The surface this nanobody covers, on a TfoX N-terminal domain-containing protein from Pseudomonadota, combines strands and loops rich in aromatic residues and methionines with a neighboring helix. Several lysines give it patches of positive charge. Every structure and change in binding described here comes from computation, and none has been measured.

Target sequence: MGHSNEFAEFVIEMLQLFGSVIAKPMFGGYGLYADGVMFALIADDTLYFKADELSKNDFIALGLAPFCYSKNGSEYKMSYYCAPDDVFEDFELMNVWAQKAYDAALRVNKQKSALRDSVVKSGLHSQRKSTYYG

Starting binder sequence: QVQLQESGGGLVQAGGSLRLSCAASGSEYAPEAMGWYRQAPGKEREFVAGIIIFGGTDYADSVKGRFTISRDNDTVYLQMNSLKPEDTAVYYCAASLNLGGYRESDFNYWGQGTQVTVSS

Folding the sequences together gives this model.
Amino acid sequence: MGHSNEFAEFVIEMLQLFGSVIAKPMFGGYGLYADGVMFALIADDTLYFKADELSKNDFIALGLAPFCYSKNGSEYKMSYYCAPDDVFEDFELMNVWAQKAYDAALRVNKQKSALRDSVVKSGLHSQRKSTYYG
Amino acid sequence: QVQLQESGGGLVQAGGSLRLSCAASGSEYAPEAMGWYRQAPGKEREFVAGIIIFGGTDYADSVKGRFTISRDNDTVYLQMNSLKPEDTAVYYCAASLNLGGYRESDFNYWGQGTQVTVSS
Repeated sequence: MGHSNEFAEFVIEMLQLFGSVIAKPMFGGYGLYADGVMFALIADDTLYFKADELSKNDFIALGLAPFCYSKNGSEYKMSYYCAPDDVFEDFELMNVWAQKAYDAALRVNKQKSALRDSVVKSGLHSQRKSTYYG
Repeated sequence: QVQLQESGGGLVQAGGSLRLSCAASGSEYAPEAMGWYRQAPGKEREFVAGIIIFGGTDYADSVKGRFTISRDNDTVYLQMNSLKPEDTAVYYCAASLNLGGYRESDFNYWGQGTQVTVSS
């Protein structure tokens, strides 16, 4: 894993305007994490960004496909979409798309955390907690 | 929207085994994480085991060495060996469309639960 991927190192370098990113090995690639939230993955030297119902049309409009893998003759589609090629030549554009992906991941987490945060709100203001510390 | 259907619960003697299954359907996307929680009467729901799409697993300390989570396509399994009366609970399947933690709040979708009863 650490011996195999100059591409992952390049992607992390291109993400420097976005912030600190941890690549964690996954079977066949890497998951990319910011603040403990997986917002992207790398498979076969291809970068994919997390999408949700609000953001996926930005990828689809550019003809970008979701990540799929095959196991036991079945295909599995994940909610990560291929990054536009031009992000690899432009730090600012990489930051825009990485932020889009991170925001999609946070929206999913925000929906999952809504009930728990209602208990926190009864004792504290919750706006500073939009970063999903609880 | 993901729908989860649990099966495999029942009554078993202490020391025995059960295998729970949970099939996910209805989503365009495969769940990135699946897991099992349980709730005994009068107690809060607690994490039992979790698995991510590429095979990473995690277990509650109370079940390590006795329970094994596995996944085949969109179905997750929980093999429960050396069952004890304190394992008696309703077991819930959970699924998430993104990788985060295994906290209850990290799962988008929940099954209706299957009863496991372990007799002395």

Residues are numbered sequentially along each chain, without an antibody numbering scheme. In the starting model, the binder's CDR1 runs along target residues Y76 to Y81, and its E32 forms a salt bridge with target K50. CDR2 sets I53 and F54 into a hydrophobic patch that includes target M26, F27, F67 and Y69. CDR3 reaches target M38 and the helix around V108. Each trial mutates the running best, which is initially this starting design.

## Trial 1: A30I/F54W/N108R

With A30I/F54W/N108R, predicted binding is reduced. In the starting design, A30 in CDR1 lies against target Y76 and shares a backbone hydrogen bond with K77. F54 in CDR2 fills the hydrophobic patch, and N108 in CDR3 rests on target K112.

The mutant cannot be placed reliably on the target, so its contacts are unknown. All three side chains grow, which could crowd the interface, and arginine brings positive charge toward a lysine. No single mutation can be blamed, and the starting design is kept.

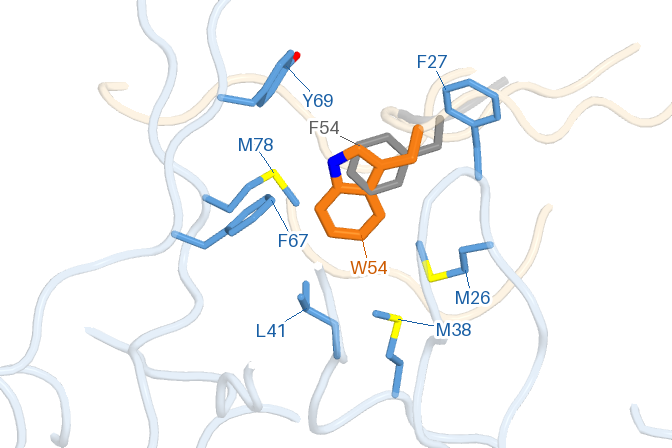
F54W near target M26, F27, F67 and Y69, with the old side chain in gray, the new one in orange and target residues in blue. The close-ups each come from a single predicted structure, whose polar contacts are dashed; the text goes by what most predictions agree on, which may be fewer bonds.

## Trial 2: E28D/A30V/E32D

The CDR1 mutations E28D/A30V/E32D are predicted to strengthen binding. E28 forms salt bridges with target K56 and K77, whereas the shorter D28 only grazes K77. V30 keeps alanine's contacts with target Y76 and K77 and also reaches M78. D32 gives up glutamate's packing against target M78 but retains the K50 salt bridge and the hydrogen bond to Y80.

The binder shifts, bringing its I53 against target M26. A better overall fit may outweigh the lost salt bridges, though this trial cannot say which mutation is responsible. All three enter the running best.

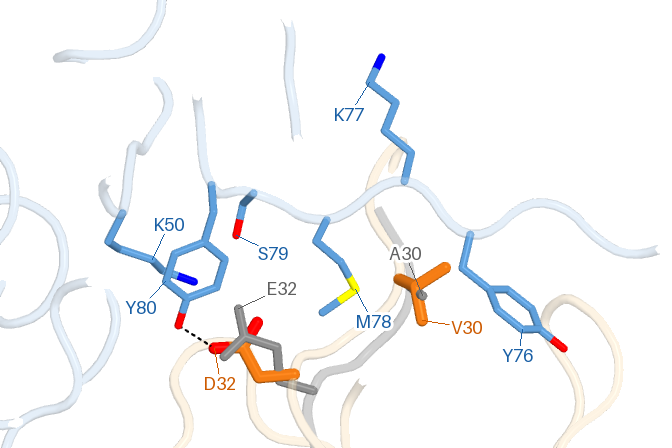
E32D and A30V beside target K50, Y76, K77, M78 and Y80.

## Trial 3: Y29Q/L97M

Y29Q/L97M is predicted to bind far worse. Y29 in CDR1 spreads its ring across target K77, M78, S79 and Y81 and hydrogen-bonds to Y81. L97 in CDR3 touches target V108, while its backbone hydrogen-bonds to K50.

No dependable model of this complex emerges. Glutamine can form hydrogen bonds but lacks tyrosine's broad, flat face, so lost packing is a plausible cause. A contribution from the more flexible methionine cannot be excluded, and both mutations are dropped.

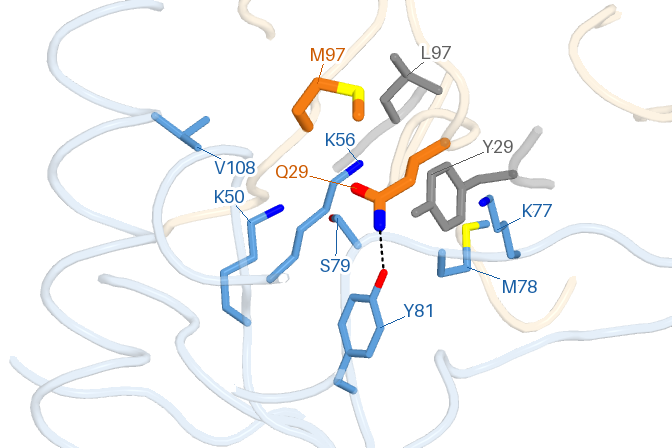
Y29Q and L97M with target K50, K77, M78, S79, Y81 and V108.

## Trial 4: Y102F

Y102F, which removes a hydroxyl group in CDR3, is predicted to be harmful. Neither ring makes a lasting contact with the target, yet the binder moves. Its F54 gains packing on target Y69, and framework residues D72 and N73 find polar partners in target K71 and Y69. Meanwhile, binder V30, I53 and F54 lose touch with target M78, M26 and F67, respectively.

The hydroxyl may help shape the loop, but no direct contact explains the result. Y102 stays.

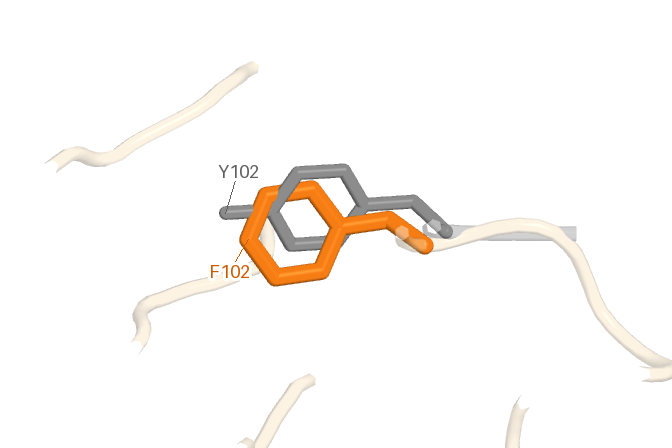
Y102F, with the old binder laid onto the new pose and no target residue close enough to be drawn.

## Trial 5: S105E

Predicted binding is reduced by S105E. This CDR3 position has no stable partner on the target as either serine or glutamate. The binder shifts and its F54 picks up packing against target L41, which does not account for the decline. A lysine-rich target evidently does not reward every added negative charge, and the serine is retained.

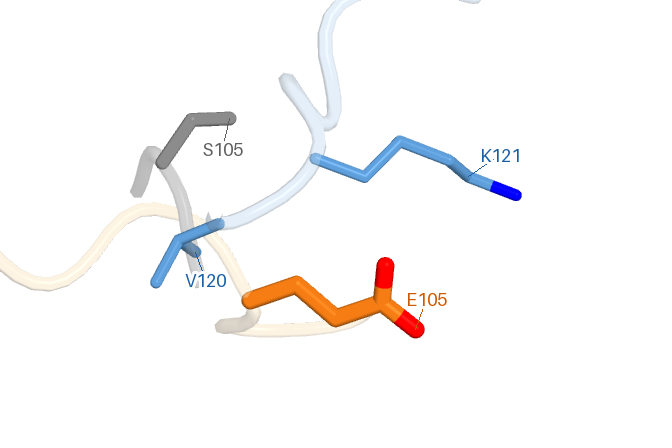
S105E near target V120 and K121, with the old binder laid onto the new pose.

## Trial 6: G55Y/T57V

The CDR2 pair G55Y/T57V is predicted to weaken binding. G55 only brushes target K71, while Y55 packs against M26. T57 lightly touches target F27, and V57 has no consistent contact.

As the binder shifts, its I53 trades target M26 for Y69, and its V30 loses M78. Binder N73 still hydrogen-bonds to target Y76, but no longer through the backbone. The new ring may simply displace existing packing, or the loop may need glycine's flexibility. The two mutations are not separated, and neither is kept.

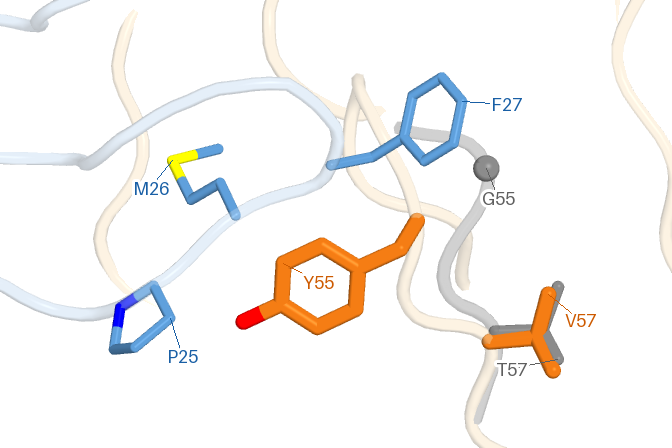
G55Y and T57V near target P25, M26 and F27, with the old binder laid onto the new pose.

## Trial 7: N108S

With N108S, the binder is predicted to bind worse. In the running best, N108 in CDR3 hydrogen-bonds to the backbone of target V108 and packs against K112. Serine makes only glancing contact with target V108 and N109, and the accompanying shift breaks a backbone hydrogen bond between binder N73 and target Y76. Serine is polar too, but is probably too short to replace the amide, so N108 remains.

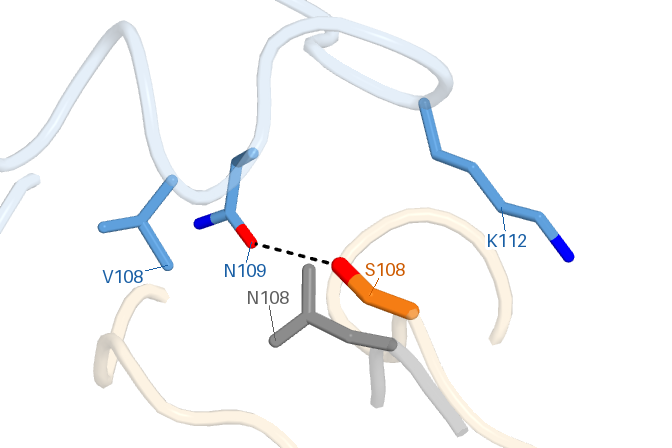
N108S beside target V108, N109 and K112.

## Trial 8: N108E

N108E is predicted to be harmful. A glutamate near target K112 could in principle form a salt bridge, but the modelled complex is too uncertain to show its contacts. Unlike asparagine, a charged glutamate cannot donate a hydrogen bond to the backbone of target V108. Together with the serine result, this suggests that the site needs both the reach and the chemistry of the amide. The running best is unchanged.

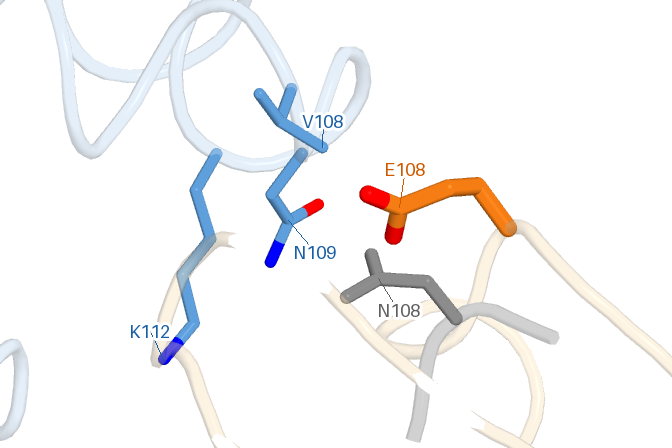
N108E beside target V108, N109 and K112.

## Trial 9: D32E/D58K/L97F

Predicted binding is greatly reduced by D32E/D58K/L97F. Before mutation, D32 engages target K50 and Y80, L97 contacts K50 and V108, and D58 in CDR2 has no regular partner on the target.

The mutant yields no trustworthy binding pose. It lengthens an interface acid, reverses a charge and enlarges a hydrophobic side chain all at once, so the cause is unresolved. None of the three is carried forward.

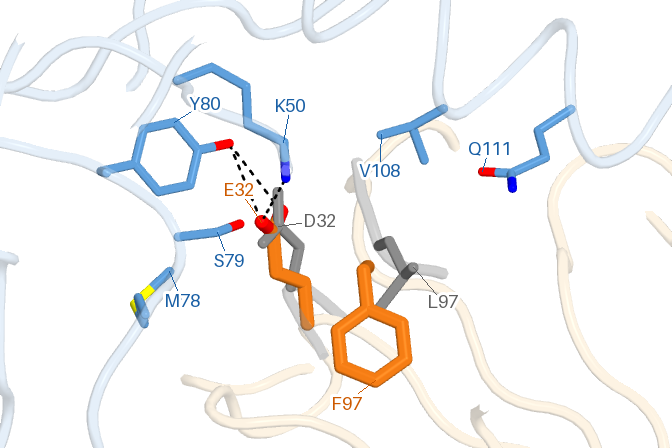
D32E and L97F with target K50, M78, Y80 and V108.

## Trial 10: V30A

V30A restores the original CDR1 residue, and predicted binding is improved. Like valine, alanine packs against target Y76 and M78 and makes the backbone hydrogen bond to K77. The binder resettles so that its I53 gains target Y69 and its N98 hydrogen-bonds to the backbone of target M38.

A methyl group appears sufficient here, and extra bulk may hinder the fit nearby. The gain in trial 2 therefore probably came from one or both aspartates. A30 joins D28 and D32 in the running best.

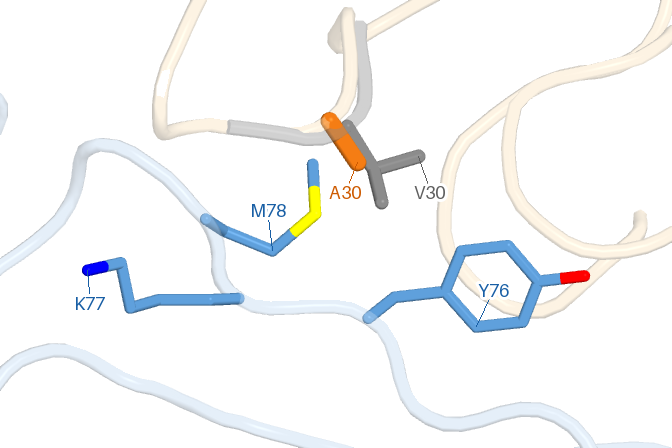
V30A against target Y76, K77 and M78.

## Trial 11: L97F

L97F on its own leaves predicted binding essentially unchanged. Phenylalanine loses leucine's packing against target V108, and the binder shifts, but the backbone hydrogen bond to target K50 survives. That bond does not involve the side chain, which may explain the tolerance. The result also points toward the other mutations as the cause of the loss in trial 9. With nothing gained, the running best keeps L97.

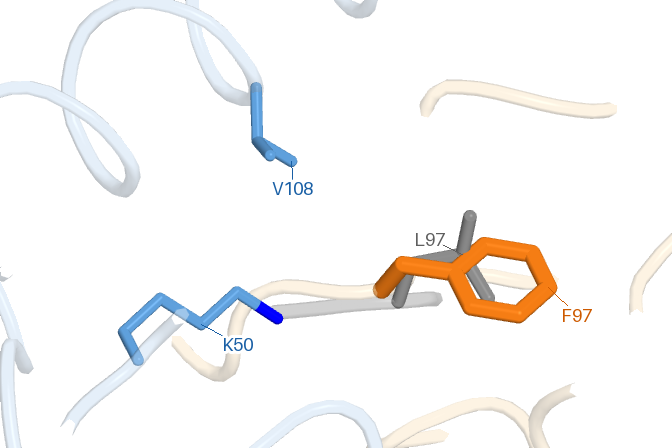
L97F near target K50 and V108.

## Trial 12: D32E/L97F/Y102F

The combination D32E/L97F/Y102F is predicted to be very harmful. Locally, little seems amiss. E32 preserves the bonds to target K50 and Y80 and adds packing on M78, F97 keeps its backbone bond to K50, and position 102 still has no firm contact.

Farther away, binder I53 loses target M26 and Y69, and F54 loses F27 while gaining M78. Binder N98 finds new contacts with target A105 and N109. The disturbed CDR2 packing may be the cost, but Y102F is already predicted to be harmful alone, so D32E cannot take all the blame. The combination is set aside.

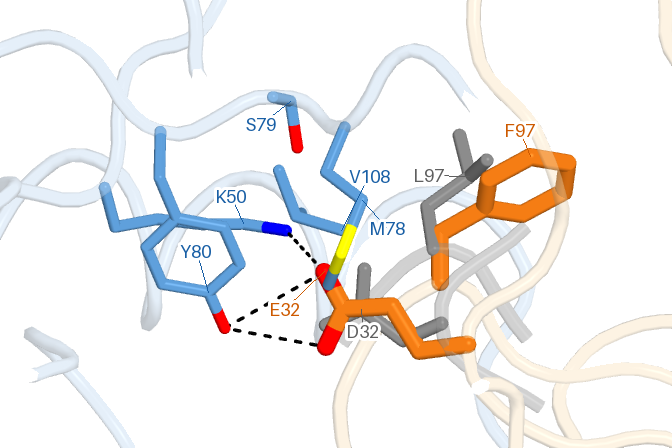
D32E and L97F with target K50, M78, Y80 and V108.

## Trial 13: L97F/N98L

L97F/N98L is predicted to bind better. F97 again keeps the backbone hydrogen bond to target K50 and loses the contact with V108. Next to it, N98 hydrogen-bonds to the backbone of target M38, touches V108 and bonds through its own backbone to K112. L98 gives these up and, as the binder shifts, packs against target A105 and N109.

Leucine is similar to asparagine in size but nonpolar, which probably suits this helix face beside an alanine. Since L97F alone is predicted to be harmless, N98L is the likely source of the gain, at least alongside F97. Both enter the running best.

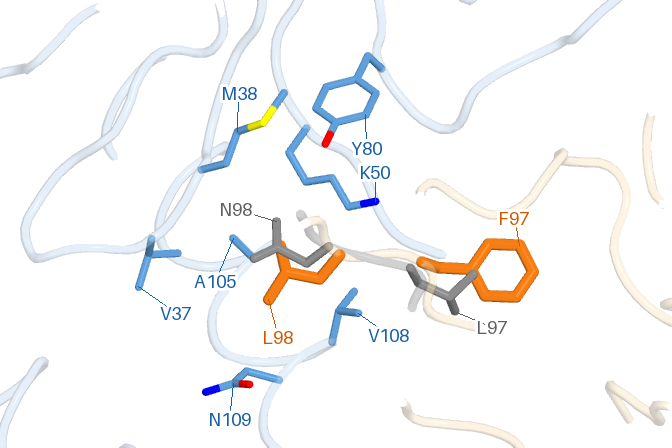
N98L and L97F with target M38, K50, A105, V108 and N109.

## Trial 14: D32E

By itself, D32E is predicted to weaken binding sharply. Glutamate keeps the salt bridge to target K50 and packs against M78 and Y80, but loses aspartate's hydrogen bond to Y80. The binder moves, breaking backbone hydrogen bonds from its F54 to target Y69 and from its framework R71 to target Y76. A new contact between binder N108 and target L115 does not compensate.

Glutamate does bond to Y80 in the starting design and in trial 12, so that loss is unlikely to be the whole explanation. More plausibly, its extra methylene forces a poorer placement of the binder. This fits the large losses in trials 9 and 12 and supports E32D as a source of the gain in trial 2. D32 stays.

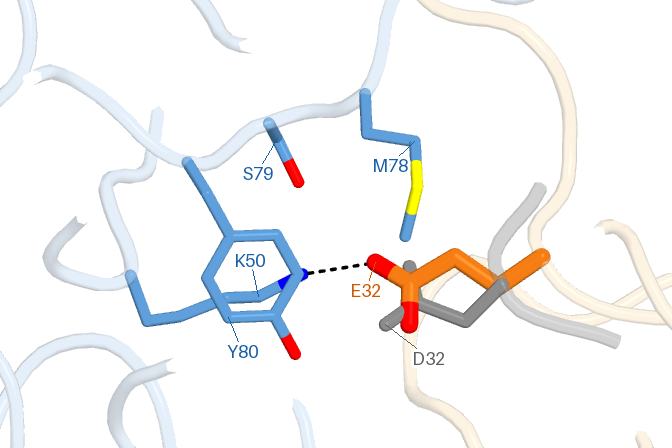
D32E beside target K50, M78, S79 and Y80.

## Trial 15: A30R/F107E

A30R/F107E is predicted to bind much worse. A30 sits against target Y76 and shares a backbone hydrogen bond with K77, while F107 in CDR3 makes no persistent contact with the target. The mutant's placement is too uncertain to interpret.

Arginine puts bulk and positive charge near target K77, at a position where even valine fares worse than alanine. Replacing F107 with an acid could also unsettle CDR3. Either may contribute, and neither is kept.

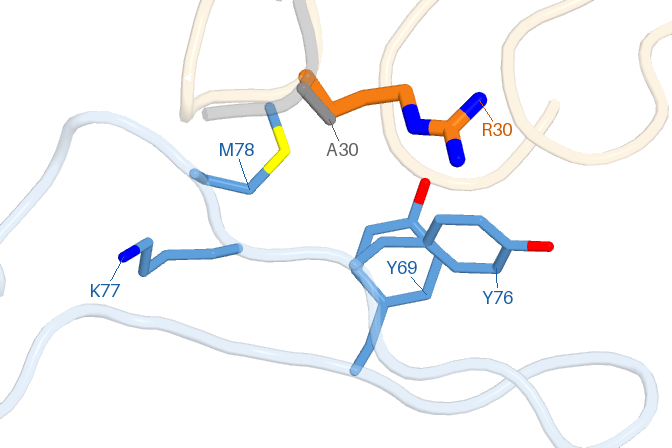
A30R near target Y69, Y76, K77 and M78.

## The final design

The best design overall comes from trial 13. It carries E28D/E32D/L97F/N98L and is predicted to bind far better than the starting design, with a confidently modelled interface.

Final binder sequence: QVQLQESGGGLVQAGGSLRLSCAASGSDYAPDAMGWYRQAPGKEREFVAGIIIFGGTDYADSVKGRFTISRDNDTVYLQMNSLKPEDTAVYYCAASFLLGGYRESDFNYWGQGTQVTVSS

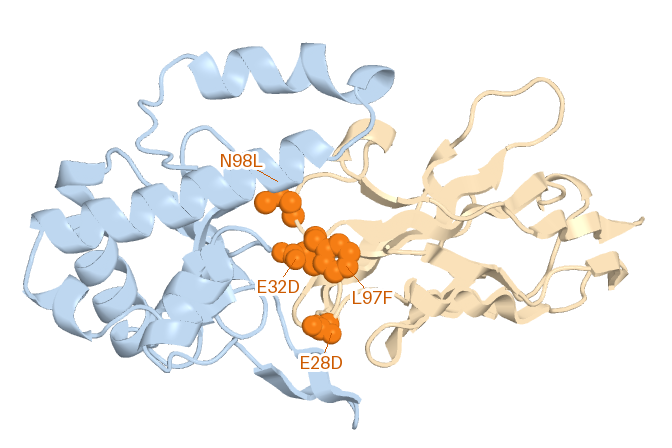
The whole final complex, with the target in pale blue, the binder in pale orange and the side chains that differ from the start as orange spheres.

## What this target wants from a binder

In CDR1, the predictions favor a short acid at position 32 to pair with target K50 and Y80, and a small residue at 30, where the backbone bonds to target K77. The ring of Y29 covers target K77 to Y81 and looks worth preserving, although it is never mutated alone. The starting salt bridges at position 28 appear dispensable.

In CDR2, hydrophobic I53 and aromatic F54 carry the contact with the patch around target M26, F27, F67 and Y69. Framework residues R71 and D72 add hydrogen bonds to target Y76 and S74. In CDR3, the predictions favor leucine at 98 against the target helix and asparagine at 108 for its bond to the target backbone. L99 covers target M38, and position 97 accepts leucine or phenylalanine.

The predictions argue against lengthening the acid at 32, adding bulk at 30, or replacing N108 with serine or glutamate. They also discourage treating positions such as 102 and 105 as free to change merely because they lie off the interface. On this target, a mutation is best judged by how the whole binder settles, since a new local contact often accompanies weaker predicted binding.